# Designing a nanobody against a bacterial antitoxin

Target antitoxin: MLRREYKLFKSVENRNALTVLYNREDYKIITTFMITEVTDFYLDVREALESVISGSMEEYAFDGNLLGIEIGKEITEVYFQFEEEILGGPCFIPTNELYKLVLEWKEMEDKMHRGEDIFPVILED

Starting nanobody, numbered sequentially along the chain: QVQLVESGGGLVQAGGSLRLSCAASGFTDNDLLMAWFRRAPGKEREFVAYITIKSGTTEYTDSVKGRFTISRDHAKNTVSLQMNSLRPEDTAVYYCAKVFSEYGAVQIYWGQGTRVTVSA

Backbone model:
């Protein structure tokens, strides 16, 4: 069962920002992916995942500012583009699971931007 | 409160040299590395070089190896990029960045950039 805790924190610019904590140590890089890549490239990330899930593509690679993903039909690799030894990773996550988490992140991010006073939010499956 | 201030950009002829500097307000145990990125006209931002905070390990993108040197002055919290044998294709806005770990994730903070123009 994957536990997800969505919390607000103050960014270096002293603005509210969103993070998510997972109950899996190997998912720390997934948190980085949400904060750094999904925030900036949500549509590109969503469409890449959907293209492989739907079968339109056998596989797809997407590189963001700091991380990249290699999307396979069943498993997606999430990795740092440089210095993995220090920064960590890679993570191999079920493609459908990553897709659900990306959609959920966007939903929570939209709620934060609307000013909804719901945080922290704890979800479990 | 956290600031990265780049300096040293300018106009230089091909074959020349420039030294970029990035002043940070300070480093903590959460800070992992400092990096330079660049964005050429009409292109996406690309990695140039990094130096790790604890060990001083450096890496460079292939196109600048042997020409650029990243270094750190521990006493002044400054990271520098020495750029030698400059080429017109090095023309870009150069960004300093700090990579750190906080709130359960690795994050990046960007400087505002300094312009480098290399003329033929």
């Amino acid at each position: 069962m994957l536990r997800r805790e969505y919390k607000l924190f103050k960014s270096v610019e002293n603005r509210n920002a969103l993070t998510v904590l997972y109950n899996r140590e190997d998912y720390k890089i997934i948190t980085t992916f949400m904060i750094t890549e999904v925030t900036d490239f949500y549509l590109d990330v969503r469409e890449a995942l959907e293209s492989v899930i739907s079968g339109s593509m056998e596989e797809y690679a997407f590189d963001g500012n700091l991380l990249g993903i290699e999307i396979g039909k069943e498993i997606t690799e999430v990795y740092f583009q440089f210095e993995e030894e220090i920064l960590g990773g890679p993570c191999f996550i079920p493609t459908n699971e990553l897709y659900k988490l990306v959609l959920e992140w966007k939903e929570m991010e939209d709620k934060m931007h609307r000013g909804e006073d719901i945080f922290p939010v704890i979800l479990e499956d | 409160q956290v600031q990265l201030v780049e300096s040293g950009g300018g106009l230089v002829q091909a074959g020349g040299s420039l030294r970029l500097s990035c002043a940070a307000s300070g480093f903590t145990d959460n800070d992992l590395l400092m990096a330079w990125f660049r964005r050429a006209p009409g292109k996406e931002r690309e990695f140039v070089a990094y130096i790790t905070i604890k060990s001083g390990t450096t890496e460079y993108t292939d196109s600048v190896k042997g020409r650029f040197t990243i270094s750190r002055d521990h006493a002044k919290n400054t990271v520098s990029l020495q750029m030698n044998s400059l080429r017109p294709e090095d023309t870009a806005v150069y960004y300093c960045a700090k990579v750190f770990s906080e709130y359960g994730a690795v994050q990046i903070y960007w400087g505002q950039g300094t312009r480098v123009t290399v003329s033929a």

All structures and binding outcomes here are computed predictions, not laboratory measurements.

## Round 1: Lys54Arg and Val106Ile

Q: How would binding shift if the nanobody took on Lys54Arg in CDR2 and Val106Ile in CDR3?

A: It is predicted to stay about level, so the starting design remains the parent, the one on which changes are tried. Neither residue at position 54 keeps a steady contact. Ile106, like valine, makes a backbone hydrogen bond to target Thr32 and rests against target Phe80, suggesting room for a slightly larger hydrophobic side chain.

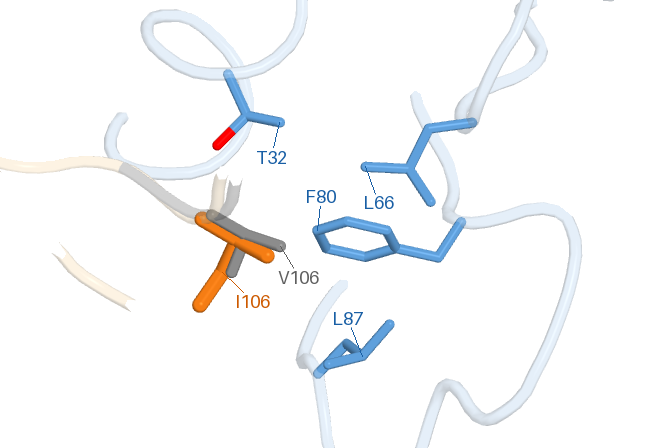
Val106Ile, with the old side chain gray, the new one orange, and target Thr32, Leu66, Phe80 and Leu87 blue. Each close-up shows one of several predicted models, with close polar atoms joined by dashes; the text goes by what most predictions agree on, which may be fewer bonds.

## Round 2: Leu32Asp and Phe100Leu

Q: What happens to affinity when Leu32Asp enters CDR1 and Phe100Leu enters CDR3?

A: Predicted affinity falls, and the pair is dropped. In the parent, Leu32 lies against target Leu87, while Phe100 grazes target Val12. The variant cannot be placed reliably on the target. A charge beside a leucine is a plausible cost, but either change could be responsible.

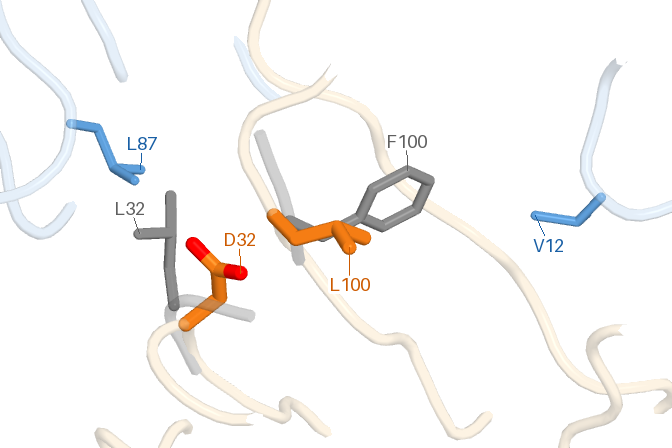
Leu32Asp and Phe100Leu with target Val12 and Leu87.

## Round 3: Glu102Tyr

Q: Is binding stronger or weaker with Glu102Tyr in CDR3?

A: Neither: the prediction is about equal, and the parent stays. Glutamate has no lasting partner, whereas tyrosine meets target Phe9, Ser11 and Val12 and hydrogen-bonds to the backbone of target Lys10. Meanwhile, binder Tyr103 loses its backbone hydrogen bond to target Thr19, which may offset the gain.

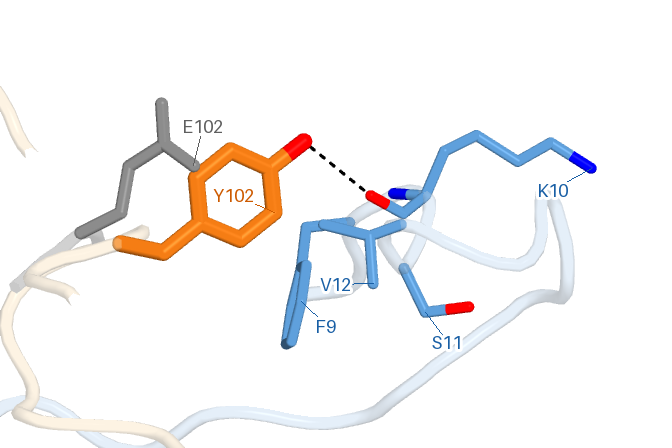
Glu102Tyr with target Phe9, Lys10, Ser11 and Val12.

## Round 4: Tyr103Trp

Q: How would binding respond to Tyr103Trp in CDR3?

A: It is expected to change little, so tyrosine stays. Tryptophan preserves the contact with target Phe9 and the backbone hydrogen bond to target Thr19, and adds packing against that threonine. The larger ring apparently fits without offering much more.

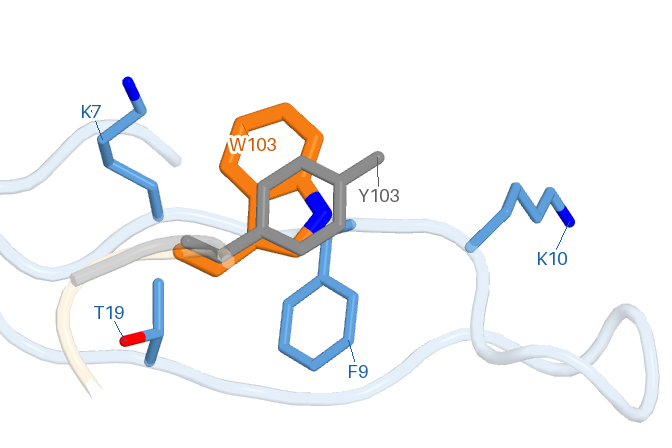
Tyr103Trp with target Lys7, Phe9, Lys10 and Thr19.

## Round 5: Val106Glu and Tyr109Lys

Q: What happens to affinity when CDR3 receives Val106Glu and Tyr109Lys?

A: Computed affinity drops, and neither change is kept. The parent's Val106 sits against target Phe80, and its Tyr109 against target Val12 and Glu13. The variant has no dependable bound structure. Burying glutamate beside an aromatic ring could be costly, though the lysine may also contribute.

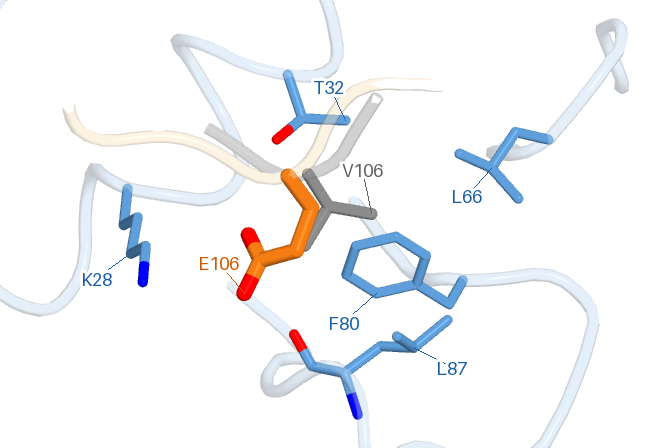
Val106Glu with target Lys28, Thr32, Leu66, Phe80 and Leu87.

## Round 6: Asn30Gly and Gln107Phe

Q: Which word fits binding with Asn30Gly in CDR1 and Gln107Phe in CDR3: stronger or weaker?

A: Weaker, by prediction, so the parent stands. Position 30 has no stable contact before or after. Gln107 only brushes target Phe9, while phenylalanine settles against target Phe9 and Ile35. These contacts do not explain the loss; glycine might loosen CDR1, but it is not tested alone.

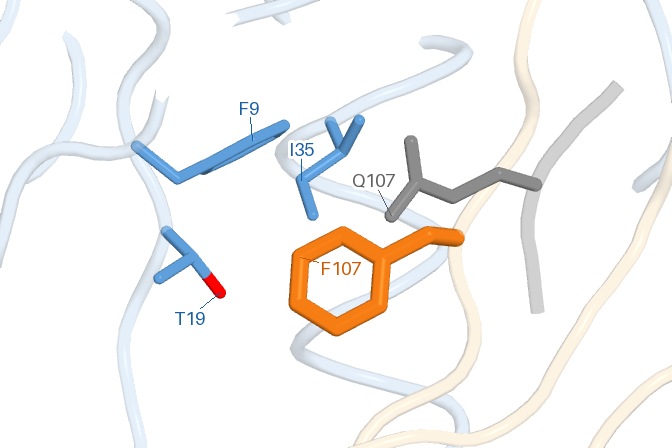
Gln107Phe with target Phe9, Thr19 and Ile35.

## Round 7: Tyr109Val

Q: How would binding shift with Tyr109Val in CDR3?

A: Modelled binding hardly moves, and the change is not adopted. Tyrosine lies against target Val12 and Glu13, while the shorter valine holds neither. That packing seems dispensable in this parent.

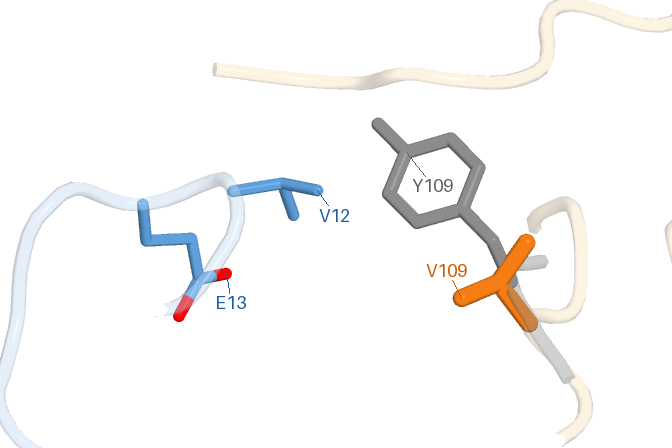
Tyr109Val with target Val12 and Glu13.

## Round 8: Val99Ile and Gly104Asp

Q: What happens to affinity when Val99Ile and Gly104Asp are introduced into CDR3?

A: Predicted affinity rises, and this variant becomes the parent. Val99 only skims target Leu87, whereas isoleucine packs against target Leu66. Gly104 lightly touches target Leu21, Lys28 and Thr31, whereas aspartate forms a salt bridge with Lys28, on a helix.

Elsewhere, binder Val106 gains contact with target Leu87, and binder Tyr103 loses its backbone bond to target Thr19. Both charge pairing and hydrophobic packing could help, and their shares cannot be separated.

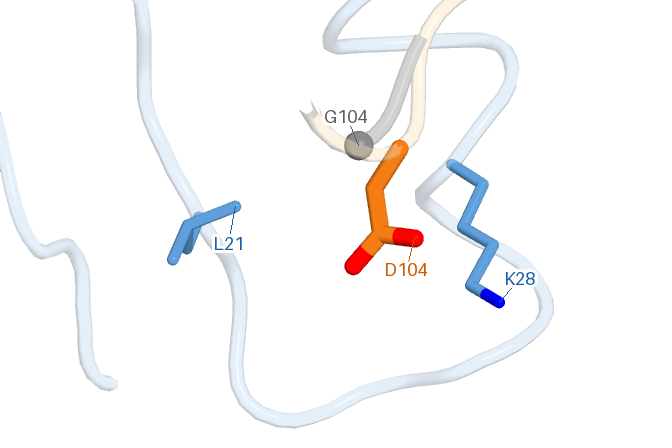
Gly104Asp with target Leu21 and Lys28.

## Round 9: Ile108Leu

Q: Does Ile108Leu in CDR3 make binding stronger or weaker?

A: Neither: computed binding is about equal, so isoleucine stays. It touches target Thr36, Asn65 and Leu66, of which leucine retains only Leu66. Binder Leu32 picks up target Ile86, while binder Val2 leaves target Val12. Either hydrophobic shape seems acceptable at 108.

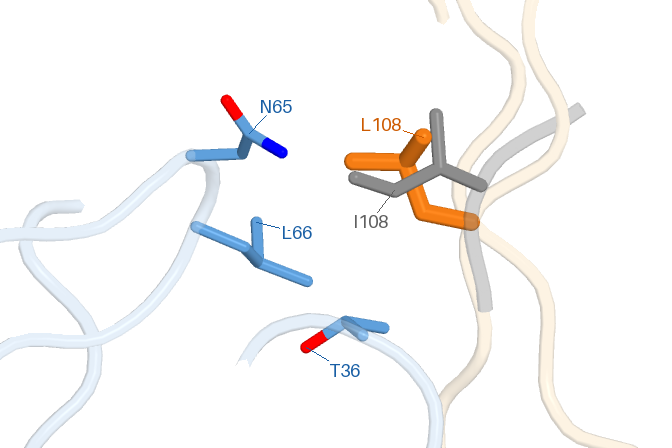
Ile108Leu with target Thr36, Asn65 and Leu66.

## Round 10: Thr57Met and Val106Gln

Q: How would binding shift if the nanobody took on Thr57Met in CDR2 and Val106Gln in CDR3?

A: It is predicted to weaken sharply, and both changes are discarded. Thr57 scarcely reaches target Glu83, but Val106 nestles against target Phe80 and Leu87 and has its backbone bond to target Thr32. No reliable arrangement emerges for the variant. With rounds 1 and 5, this suggests that position 106 needs a nonpolar side chain, although it is never changed alone.

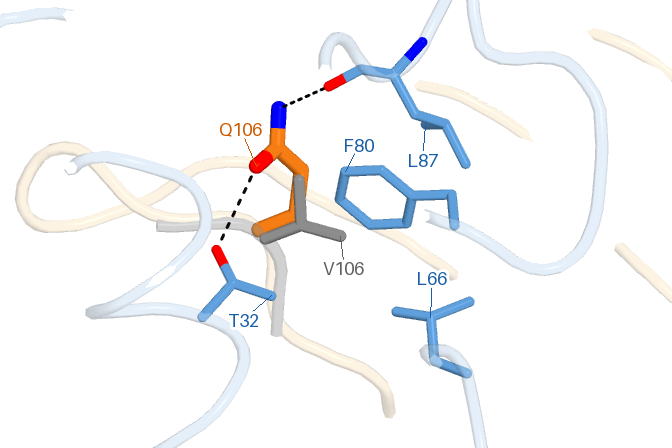
Val106Gln with target Thr32, Leu66, Phe80 and Leu87.

## Round 11: Ile53Tyr and Tyr103Glu

Q: What becomes of affinity with Ile53Tyr in CDR2 and Tyr103Glu in CDR3?

A: Modelled affinity rises, and both changes pass into the new parent. Position 53 makes no steady contact with either side chain. Glu103 keeps the contact tyrosine had with target Phe9 and adds a salt bridge to target Lys7. Binder Glu102 also comes against Phe9 as binder Gln107 leaves it. The charge pair is a plausible reason, but an indirect effect of Tyr53 remains possible.

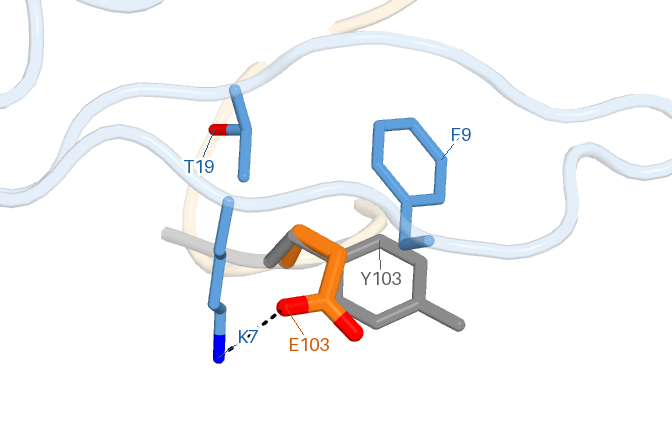
Tyr103Glu with target Lys7, Phe9 and Thr19.

## Round 12: Tyr109Arg

Q: Stronger or weaker: which describes binding with Tyr109Arg in CDR3?

A: Weaker, in the prediction, so tyrosine is retained. Arginine keeps the contact with target Val12 but loses target Glu13, despite their opposite charges. Binder Ile99 gains contact with target Leu87. Since valine is tolerated at 109 in an earlier parent, lost packing is an incomplete explanation; a long, positive side chain may itself be unwelcome.

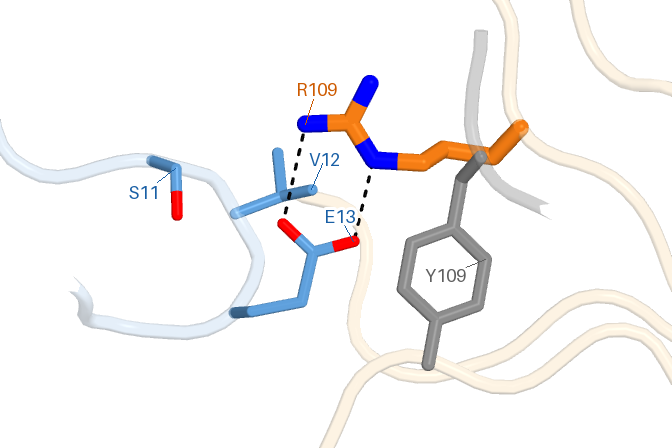
Tyr109Arg with target Ser11, Val12 and Glu13.

## Round 13: Thr52Tyr

Q: How would binding respond to Thr52Tyr in CDR2?

A: It is expected to weaken greatly, and the parent stays. Like threonine, tyrosine touches target Glu83 and Ile86, and it adds a hydrogen bond to Glu83. However, binder Leu32 loses Ile86, binder Leu33 loses Glu83, and binder Glu59 now sits near that same target glutamate. The bulky ring probably disturbs the local fit, with lost packing and charge repulsion outweighing the new bond.

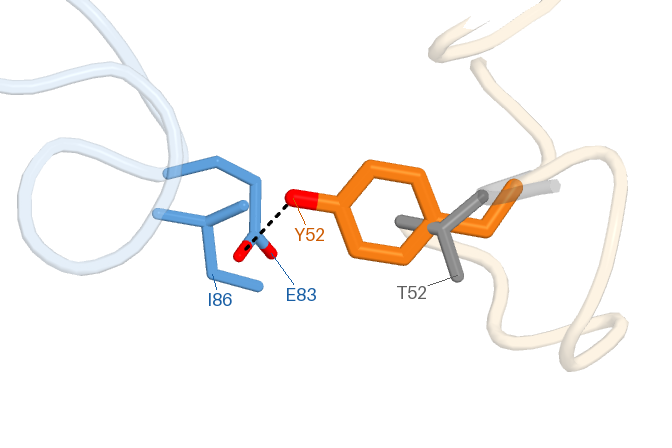
Thr52Tyr with target Glu83 and Ile86.

## Round 14: Glu102Tyr

Q: What happens to affinity when Glu102Tyr is introduced into the current parent's CDR3?

A: Predicted affinity rises, making this variant the parent. Glutamate touches only target Phe9, while tyrosine spans target Phe9, Ser11 and Val12 and hydrogen-bonds to the backbone of target Lys10. Binder Tyr109 also gains a hydrogen bond to target Glu13.

In exchange, binder Glu103 loses its salt bridge to target Lys7, and binder Ala105 leaves target Thr31. Binder Asp104 stops packing against target Lys28, though their salt bridge survives.

The same change is neutral in round 3, so context matters. Perhaps it helps now because the bond to target Thr19 is already gone, or because it relieves the crowding of negative charge at binder positions 102 to 104.

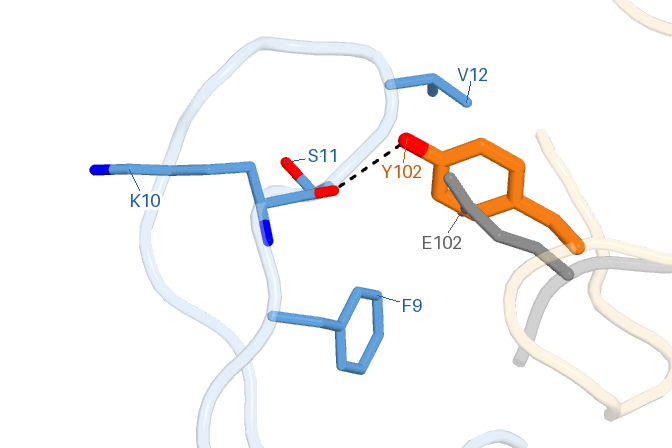
Glu102Tyr with target Phe9, Lys10, Ser11 and Val12.

## Round 15: Tyr50Asn and Thr52Asn

Q: Is binding stronger or weaker with Tyr50Asn and Thr52Asn in CDR2?

A: Computed binding is weaker, and the pair is set aside. Tyr50 lies against target Phe82 and Glu83 and hydrogen-bonds to the latter, while Thr52 meets target Glu83 and Ile86. The asparagines only graze these partners. Binder Leu32 again loses Ile86, and binder Glu59 approaches the like-charged Glu83. A poorer fit over this patch is the likely cause, though neither change can be singled out.

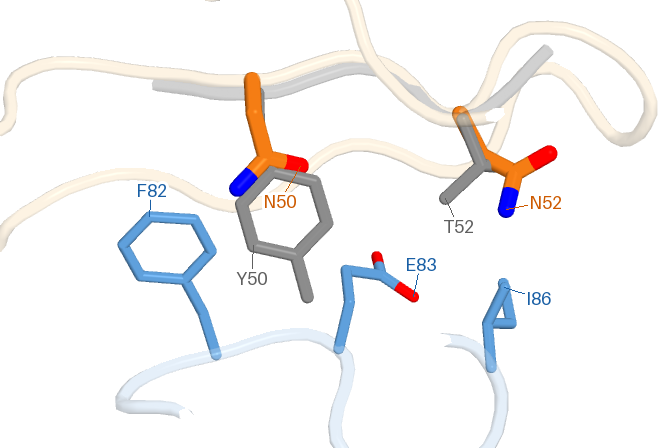
Tyr50Asn and Thr52Asn with target Phe82, Glu83 and Ile86.

## The final design

The best design comes from round 14 and carries Ile53Tyr, Val99Ile, Glu102Tyr, Tyr103Glu and Gly104Asp. Its predicted binding is far better than the start's, and its interface is modelled with confidence.

Final sequence: QVQLVESGGGLVQAGGSLRLSCAASGFTDNDLLMAWFRRAPGKEREFVAYITYKSGTTEYTDSVKGRFTISRDHAKNTVSLQMNSLRPEDTAVYYCAKIFSYEDAVQIYWGQGTRVTVSA

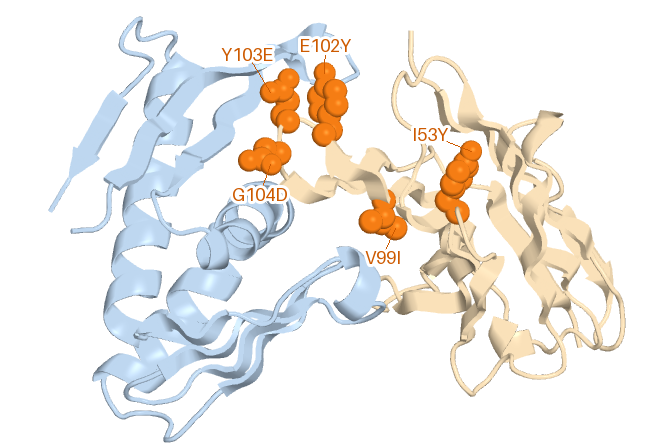
The final complex, with the target pale blue, the binder pale orange and the side chains that differ from the start as orange spheres.

## What this target wants from a binder

The predictions favor a CDR3 that combines hydrophobic packing with well-placed acids. Valine or isoleucine at 106 suits target Phe80, and isoleucines at 99 and 108 meet target Leu66. Asp104 pairs with target Lys28. Tyr102 covers the target from Phe9 to Val12, and helps in a parent that already has Glu103 and Asp104. It is the only gain traced to a single change.

Outside CDR3, they favor keeping hydrophobic Leu32 and Leu33, aromatic Tyr50 and compact Thr52 over target Phe82, Glu83, Ile86 and Leu87.

They argue against a bulky ring at 52, arginine at 109, and arrangements that bring binder Glu59 near target Glu83. Less certainly, because the changes come in pairs, they also disfavor polar or charged side chains at 106, aspartate at 32, and asparagines at 50 and 52.